Side-chain swaps in an antibody Fv against a molybdopterin synthase subunit

The target is the molybdopterin synthase sulfur carrier subunit from Chloroflexota.

Target sequence: MCYTRRMKIYIRYFASLREITGRGEETLDVPEETSIATARTELIARYPGLQPIMQRCISAVNRHYVDAETLLQDGDELVFIPPMGGGVLREDRG

Starting Fv, numbered sequentially along each chain: VH: QVQLVQSGAEVKKPGSSVKVSCKASGYTFAYFEISWVRQAPGQGLEWMGRIIYIDGDTNYAQKFQGRVTITADKSTSTAYMELSSLRSEDTAVYYCAHTPLFFRTDYEETDWGQGTTVTVSS VL: QSVLTQPPSASGTPGQRVTISCSGSSSNIGSHKVNWYQQLPGTAPKLLIYDNNRRPRGVPDRFSGSKSGTSASLAISGLQSEDEADYYCAADDSSLNSDVFGGGIKLTVL

Folding the sequences together gives this model.
């Protein structure tokens, strides 16, 4: 049986995720065919403090919004976008 | 739609500093960067630096490192670029530009400020 | 002194297809996405193409971008008189840890 090939995914962290992880970025080594949802679970295992906020995050791959079931490709840049928590530019045109 | 309105033209002496403001309005999302780009008379565009609005993270072109400071004041929705130790070669139009960090399926446009003319003369 | 190299000028006639080039290196175009900007006389630049080949809302589909190796191209089909402008390519550069622009190319429509 051939063993699952692995790939590298680049993670960027903003706002509360950056505070919780203590870093702005890192590399994640995952099996090929890993989904964003699976990557989320791996990151929560590494950083349990992500659990409360991660389920509310929007996902982006290579700067484009995608669904959590999207399969990642080798070299993808994955970002989880937390709810707006700090500094908000608002249009108040009422 | 984001609109960027910059402060007015400035005439400065060599050795002084200038601080240009860039007020953002019409936004709905905090995940963007503000870049500063200048254009000397008759010349091309020159990138100076940027700030990631949500976290305040900055990055400066090596040419301006030590002379440029980019900041954002979230309470006034305003970004600033300050350039110190001015020389005649710093005479240019200075632009701010808004770029989303992430793109939606509707292909959002970036926006540029109207430009601020800074003249450095003795 | 631009990091990305563009010819200083190009020209074409209405209805023609013109291609505007931009040459870089492995640290910029070879590894990163290319944007294109249009600057009409006396105005601020406007984003024309992002992520190598994507058009923002409102940009006609006669504008297209492409990238091969360390070079990028902007193609304009069905050239119109209002396309007369300066065009700049731009990309991130990992060796300089900054964004870089081409020197700009003045397109004249004859």
């Amino acid at each position: 049986m051939c063993y699952t090939r692995r790939m590298k995914i680049y993670i960027r962290y903003f706002a509360s995720l950056r505070e919780i992880t203590g870093r702005g970025e890192e590399t994640l080594d995952v099996p090929e065919e890993t989904s964003i949802a699976t990557a989320r679970t791996e990151l929560i295992a590494r950083y349990p403090g992500l659990q409360p906020i991660m389920q509310r995050c929007i996902s982006a791959v290579n700067r484009h919004y995608v669904d959590a079931e999207t399969l990642l490709q080798d070299g993808d840049e994955l970002v989880f976008i937390p709810p707006m928590g700090g500094g908000v530019l608002r249009e108040d045109r009422g | 739609q984001v609109q960027l309105v910059q402060s007015g033209a400035e005439v400065k002496k060599p050795g002084s500093s200038v601080k240009v403001s860039c007020k953002a309005s019409g936004y709905t999302f905090a995940y963007f960067e503000i870049s500063w780009v200048r254009q000397a008379p008759g010349q091309g565009l020159e990138w100076m630096g940027r700030i990631i609005y949500i976290d305040g993270d900055t990055n400066y072109a090596q040419k301006f490192q030590g002379r440029v400071t980019i900041t954002a004041d979230k309470s006034t929705s305003t970004a600033y670029m300050e350039l110190s130790s001015l020389r005649s070669e710093d005479t240019a139009v200075y632009y701010c530009a808004h770029t989303p960090l992430f793109f939606r399926t509707d292909y959002e446009e970036t926006d540029w400020g109207q430009g601020t003319t800074v003249t450095v003369s003795s | 002194q631009s990091v990305l190299t563009q010819p200083p000028s190009a020209s074409g006639t209405p209805g023609q297809r013109v291609t505007i080039s931009c040459s870089g290196s492995s640290s910029n175009i070879g590894s990163h996405k290319v944007n294109w900007y249009q600057q009409l006389p006396g105005t601020a630049p406007k984003l024309l193409i992002y992520d190598n080949n994507r058009r923002p809302r409102g940009v006609p589909d006669r504008f297209s971008g492409s990238k091969s190796g360390t070079s990028a191209s902007l193609a304009i089909s069905g050239l119109q008189s209002e396309d007369e402008a300066d065009y700049y390519c731009a990309a991130d550069d990992s060796s300089l840890n900054s964004d870089v622009f081409g020197g700009g190319i003045k397109l004249t429509v004859l």

Every structure and binding outcome described here is a computational prediction, not a measurement.

Variant 1. When heavy-chain Y53F and light-chain D51T are introduced, the predicted complex is weaker. In the starting design, light-chain D51 hydrogen-bonds to target H64, while heavy-chain Y53 has no stable contact. The variant cannot be placed reliably on the target. Losing the carboxylate beside the histidine may matter, but the two swaps cannot be separated. The starting design remains the parent.

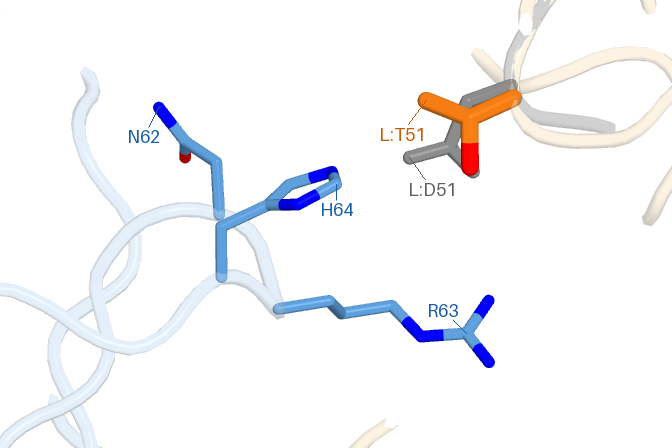
Light-chain D51T overlaid on the parent's pose near target N62, R63 and H64, with the old side chain gray, the new one orange and target residues blue. Each close-up shows one of several predicted models, with close polar atoms joined by dashes; the text follows the consensus of the predictions, so the two can differ.

Variant 2. The binder is changed by light-chain D51E, and predicted binding improves. Glutamate keeps the hydrogen bond to target H64 and also packs against it, while light-chain R54 loses its contact there. The extra methylene plausibly lets the same acidic group sit more snugly against the ring. This becomes the parent.

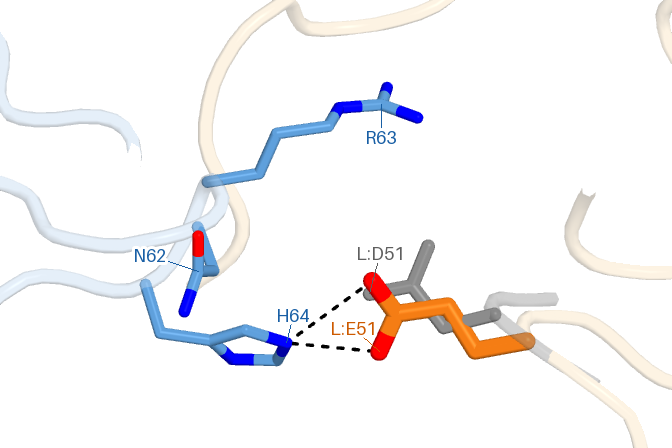
Light-chain D51E beside target N62, R63 and H64.

Variant 3. With heavy-chain D55L and F103K, this binder is expected to grip the target far worse. In the parent, heavy-chain D55 forms a salt bridge with target R18 and hydrogen-bonds to the backbone of target A15. Heavy-chain F103 pairs backbone to backbone with target R63 and lies against R63 and H64. No dependable pose emerges, but leucine cannot make those polar bonds, and lysine would bring positive charge near an arginine.

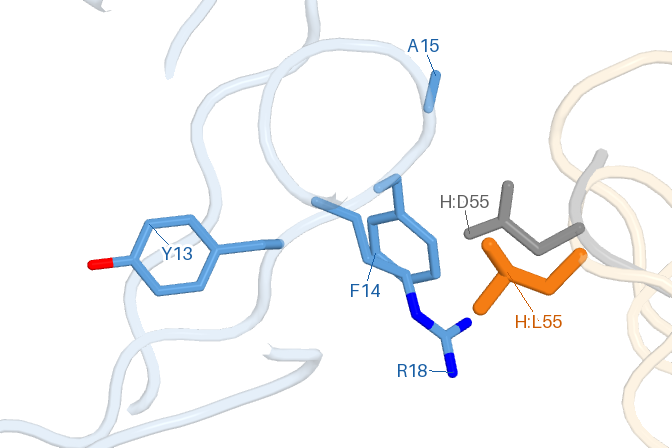
Heavy-chain D55L overlaid on the parent's pose near target F14, A15 and R18.

Variant 4. For heavy-chain D55M alone, predicted affinity falls far below the parent's. The variant has no convincing placement, and methionine has no carboxylate to offer target R18 or the A15 backbone. This single swap shows that the position matters in its own right, probably through those polar bonds.

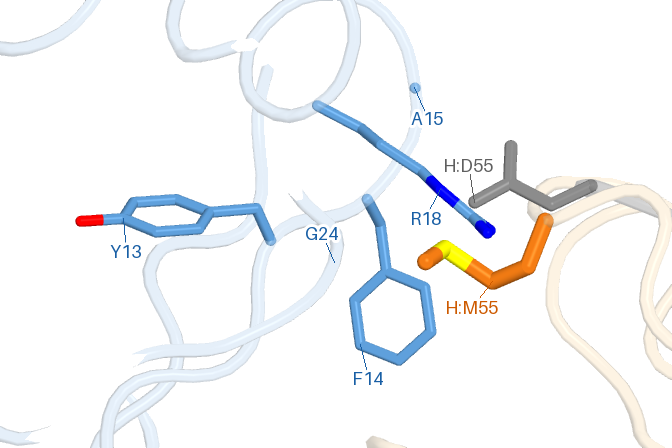
Heavy-chain D55M overlaid on the parent's pose near target Y13, F14, A15 and R18.

Variant 5. Computed for heavy-chain Y31R and D55E: much weaker binding, with no reliable pose. The parent's heavy-chain Y31 rests on target F14, I81 and P82, a nonpolar patch that probably suits a ring better than a charge. Glutamate keeps the charge of heavy-chain D55 but may be too long for its bonds to target A15 and R18. Either swap could be responsible.

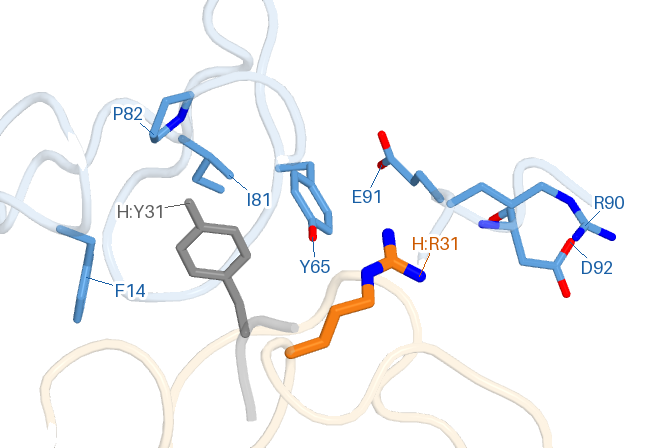
Heavy-chain Y31R overlaid on the parent's pose near target F14, I81 and P82.

Variant 6. When heavy-chain L101N is introduced, the modelled complex is far weaker and its geometry uncertain. The leucine leans on target F14 while its backbone hydrogen-bonds to target R63. Asparagine could in principle keep that bond, so the likely cost is a polar amide replacing hydrophobic cover for the ring.

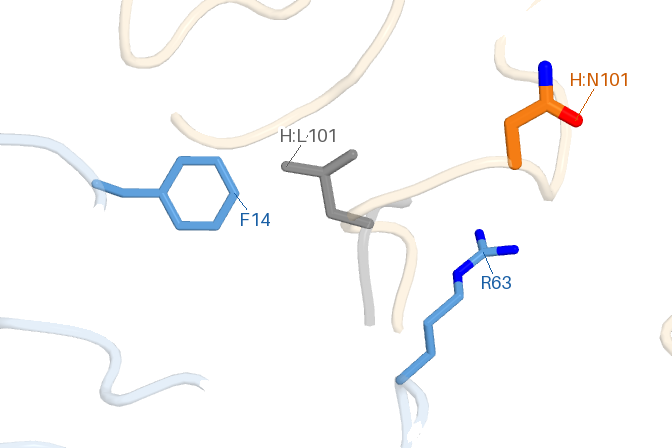
Heavy-chain L101N overlaid on the parent's pose near target F14 and R63.

Variant 7. The binder is changed by heavy-chain D106E and light-chain E51R, and predicted binding is severely impaired. Heavy-chain D106 has no lasting contact in the parent, whereas light-chain E51 bonds to and packs against target H64. That makes the charge reversal the likelier cause, though it is not tested alone and there is no trustworthy pose to inspect.

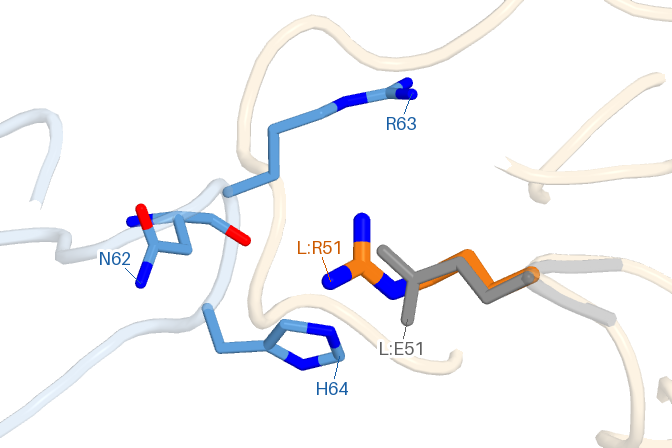
Light-chain E51R overlaid on the parent's pose near target N62, R63 and H64.

Variant 8. With heavy-chain A30L and R104I, the predicted grip is worse. Heavy-chain position 30 makes no consistent contact before or after, and isoleucine lies against target Y65 just as the arginine does. The contacts do not explain the decline.

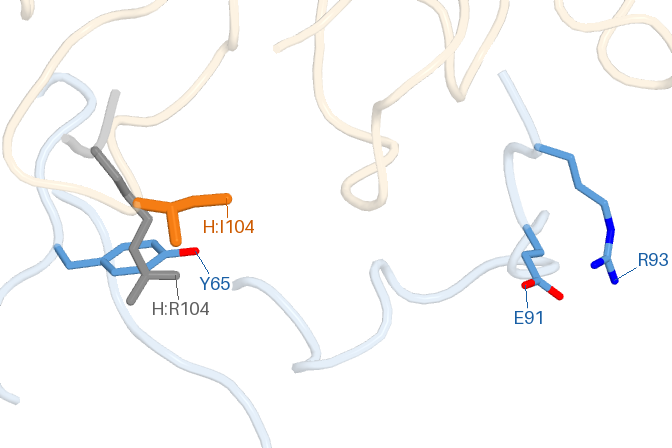
Heavy-chain R104I with target Y65, E91 and R93.

Variant 9. For heavy-chain T28Y and F102L, predicted affinity drops steeply, and no clear pose emerges. Heavy-chain T28 only grazes target M84, but heavy-chain F102 nestles among target F14, A60, R63, Y65, V79 and I81. Leucine probably fills this largely hydrophobic pocket less well than a broad ring, although the new tyrosine may also contribute.

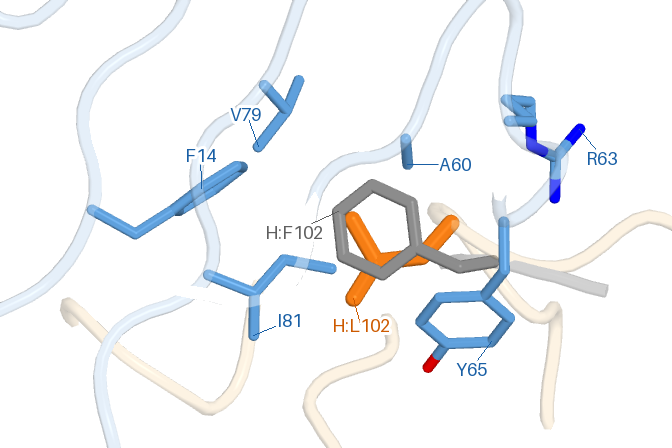
Heavy-chain F102L overlaid on the parent's pose among target F14, A60, R63, Y65, V79 and I81.

Variant 10. Computed for heavy-chain I54F and Y107I: much weaker binding, without a credible placement. In the parent, heavy-chain I54 brushes target F14 and A15, and heavy-chain Y107 has no steady partner on the target. A bulkier ring might crowd the neighbouring heavy-chain D55 site, but that is only an inference.

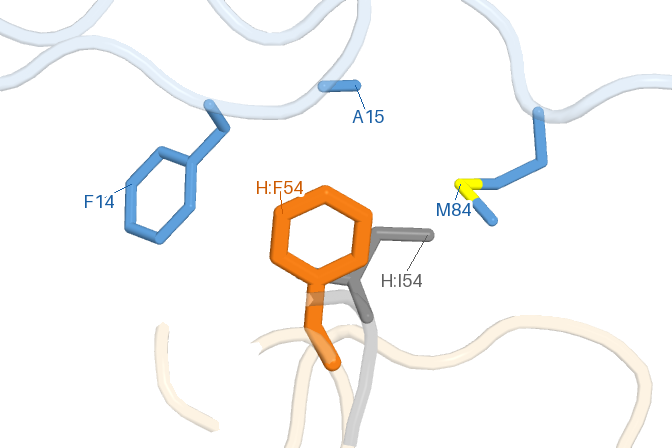
Heavy-chain I54F with target F14, A15 and M84.

Variant 11. When heavy-chain Y107A is introduced, the predicted complex is about as tight as before. Neither residue engages the target consistently, so the ring appears dispensable. This points toward I54F as the trouble in variant 10, though isoleucine need not behave like alanine. The parent is still variant 2.

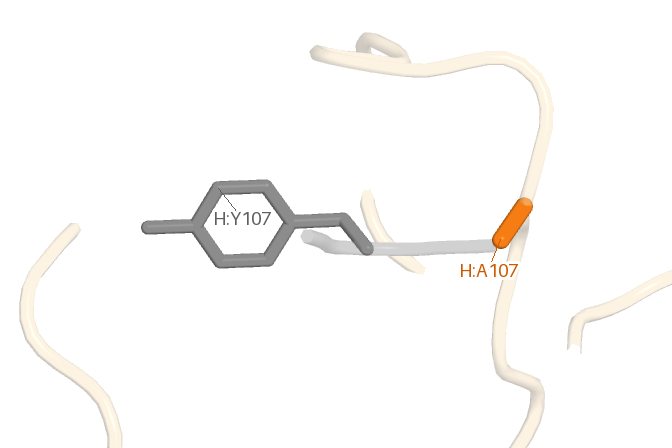
Heavy-chain Y107A, with the parent overlaid on the variant's pose and no target residue close enough to draw.

Variant 12. The binder is changed by heavy-chain T28M and Y107F, and predicted binding is enhanced. The threonine's faint touch on target M84 disappears, and neither new side chain makes a stable contact. Light-chain R54 returns to target H64, which suggests an indirect effect, but contacts at the swapped positions do not explain the gain. Both swaps pass into the new parent.

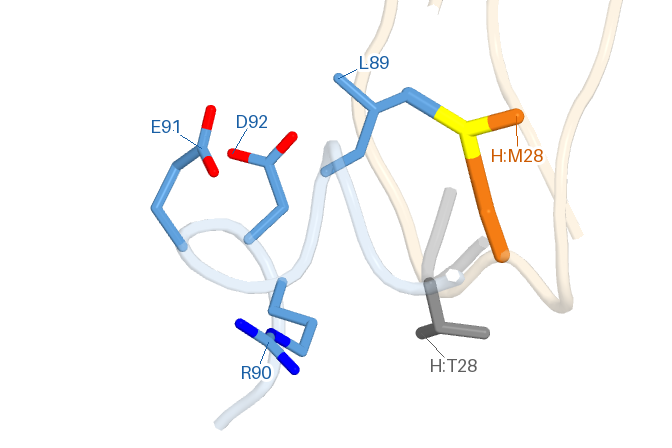
Heavy-chain T28M with target L89, R90, E91 and D92.

Variant 13. With heavy-chain M28S and F103Y, this binder is predicted to hold the target less well. The serine contacts target M84. The tyrosine keeps the phenylalanine's interactions, adding a hydrogen bond to target R63 and a backbone pairing with target Y65. Elsewhere, heavy-chain Y31 gains a bond to the target's P82 backbone, while heavy-chain D55 loses its bond to target A15. The added contacts do not translate into a better design, and the reason is unclear.

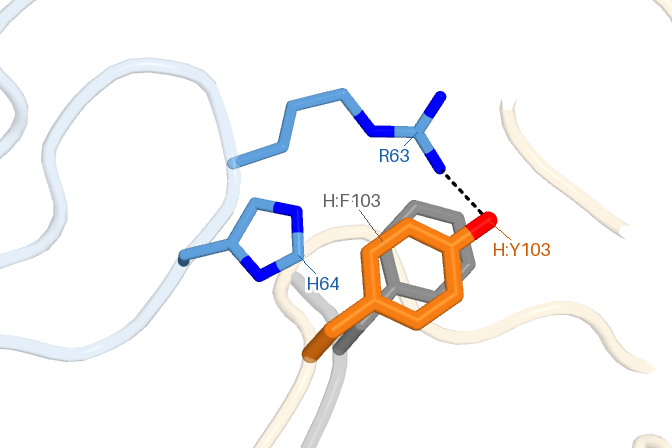
Heavy-chain F103Y with target R63 and H64.

Variant 14. For heavy-chain G26S and F29R, predicted affinity declines from the parent's. Neither position has a firm contact in the parent. In a shifted pose, the serine still has none, the new arginine meets target R93, heavy-chain R104 reaches target D92, and light-chain R54 leaves target H64. Pairing like charges or losing glycine's flexibility could each be costly.

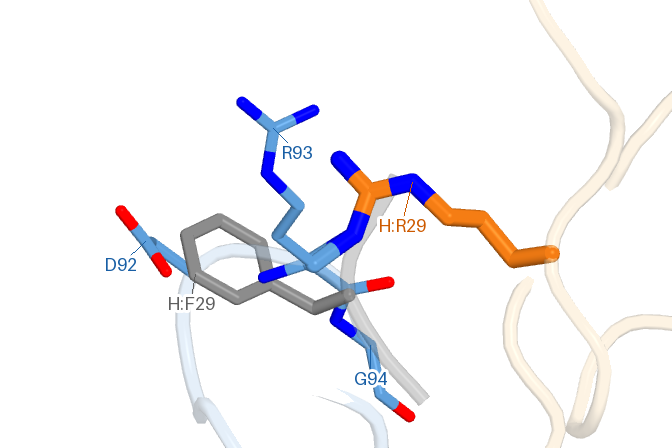
Heavy-chain F29R near target D92, R93 and G94, with the parent overlaid on the variant's pose.

Variant 15. Computed for heavy-chain R104P: weaker binding. Arginine lies against target Y65, which proline hardly reaches, and a new bond from heavy-chain Y31 to the target's P82 backbone does not compensate. Reduced packing may contribute, as may proline's constraint on the CDR-H3 backbone.

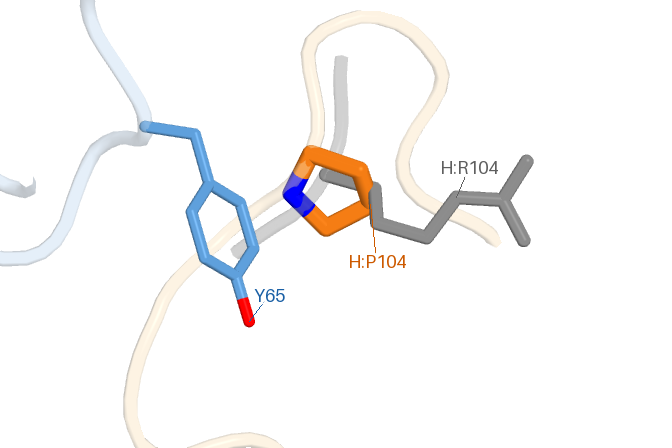
Heavy-chain R104P with target Y65.

Variant 16. When heavy-chain F102Y and F103S are introduced, the predicted complex is far weaker and has no settled pose. Tyrosine would push a hydroxyl into the pocket around target A60, V79 and I81, while serine removes the ring lying against target R63 and H64. Both are plausible costs, and their shares are unknown.

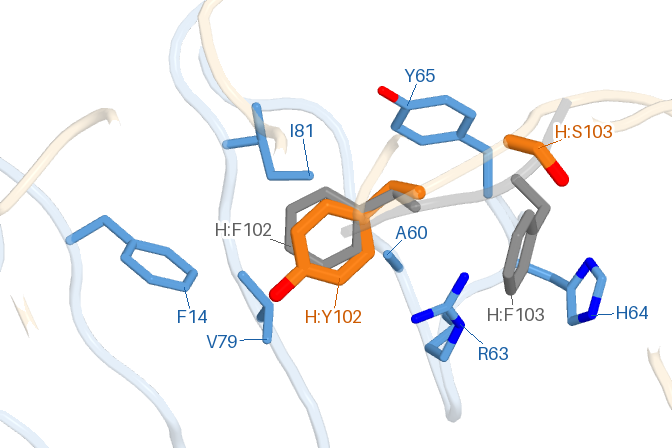
Heavy-chain F102Y and F103S with target F14, A60, R63, H64, Y65, V79 and I81.

Variant 17. The binder is changed by heavy-chain Y27R and E108F, and predicted binding strengthens. Neither old residue has a stable contact, whereas the arginine packs against target V88 and the phenylalanine skims target R63. The pose shifts: heavy-chain F103 gains a backbone pairing with target Y65, and heavy-chain T105 hydrogen-bonds to and rests on target H64. Meanwhile, heavy-chain D55 loses target A15, heavy-chain R104 loses target Y65, and light-chain R54 loses target H64. The benefit may come from this reseating of CDR-H3, with neither swap separately creditable. Both are kept.

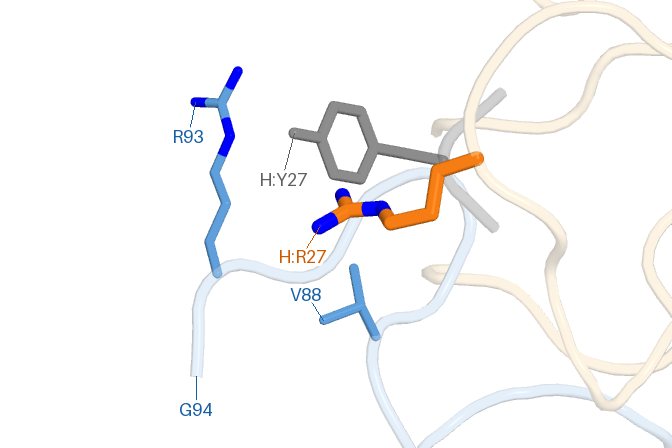
Heavy-chain Y27R with target V88, R93 and G94.

Variant 17 is the best design overall, carrying light-chain D51E and heavy-chain Y27R, T28M, Y107F and E108F. It is predicted to bind far better than the start, with moderate confidence in the modelled interface.

Final sequence: VH: QVQLVQSGAEVKKPGSSVKVSCKASGRMFAYFEISWVRQAPGQGLEWMGRIIYIDGDTNYAQKFQGRVTITADKSTSTAYMELSSLRSEDTAVYYCAHTPLFFRTDFFETDWGQGTTVTVSS VL: QSVLTQPPSASGTPGQRVTISCSGSSSNIGSHKVNWYQQLPGTAPKLLIYENNRRPRGVPDRFSGSKSGTSASLAISGLQSEDEADYYCAADDSSLNSDVFGGGIKLTVL

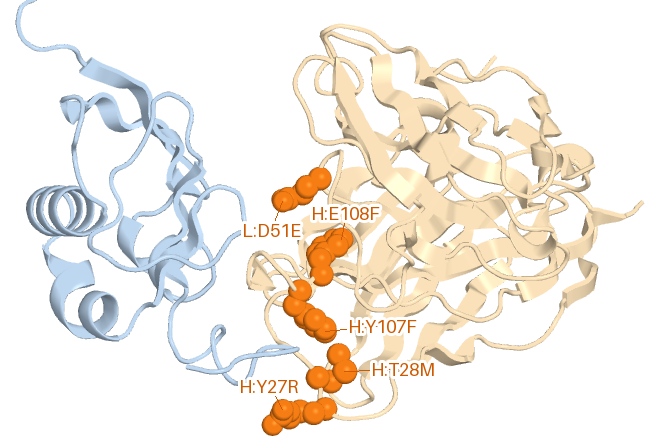
The whole final complex, with the target pale blue, the binder pale orange and side chains that differ from the start as orange spheres.

The predictions favor a hydrophobic centre built on CDR-H3. Heavy-chain L101 covers target F14, heavy-chain F102 fills the pocket lined by target F14, A60, R63, Y65, V79 and I81, and heavy-chain F103 lies against target R63 and H64 while pairing with the target's backbone. Heavy-chain Y31 adds a ring over target F14 and I81.

Around that centre they favor acids: aspartates at heavy-chain 55 and 57 for target R18, although the latter is never varied, and glutamate over aspartate at light-chain 51 for target H64. Heavy-chain 27, 28, 107 and 108 offer room for adjustment, with R27 plus F108 and M28 plus F107 supported only as pairs.

The clearest things to avoid are a nonpolar residue at heavy-chain 55, a polar one at 101 and proline at 104. Paired swaps also caution against replacing the rings at heavy-chain 31, 102 and 103, or putting a positive charge at light-chain 51.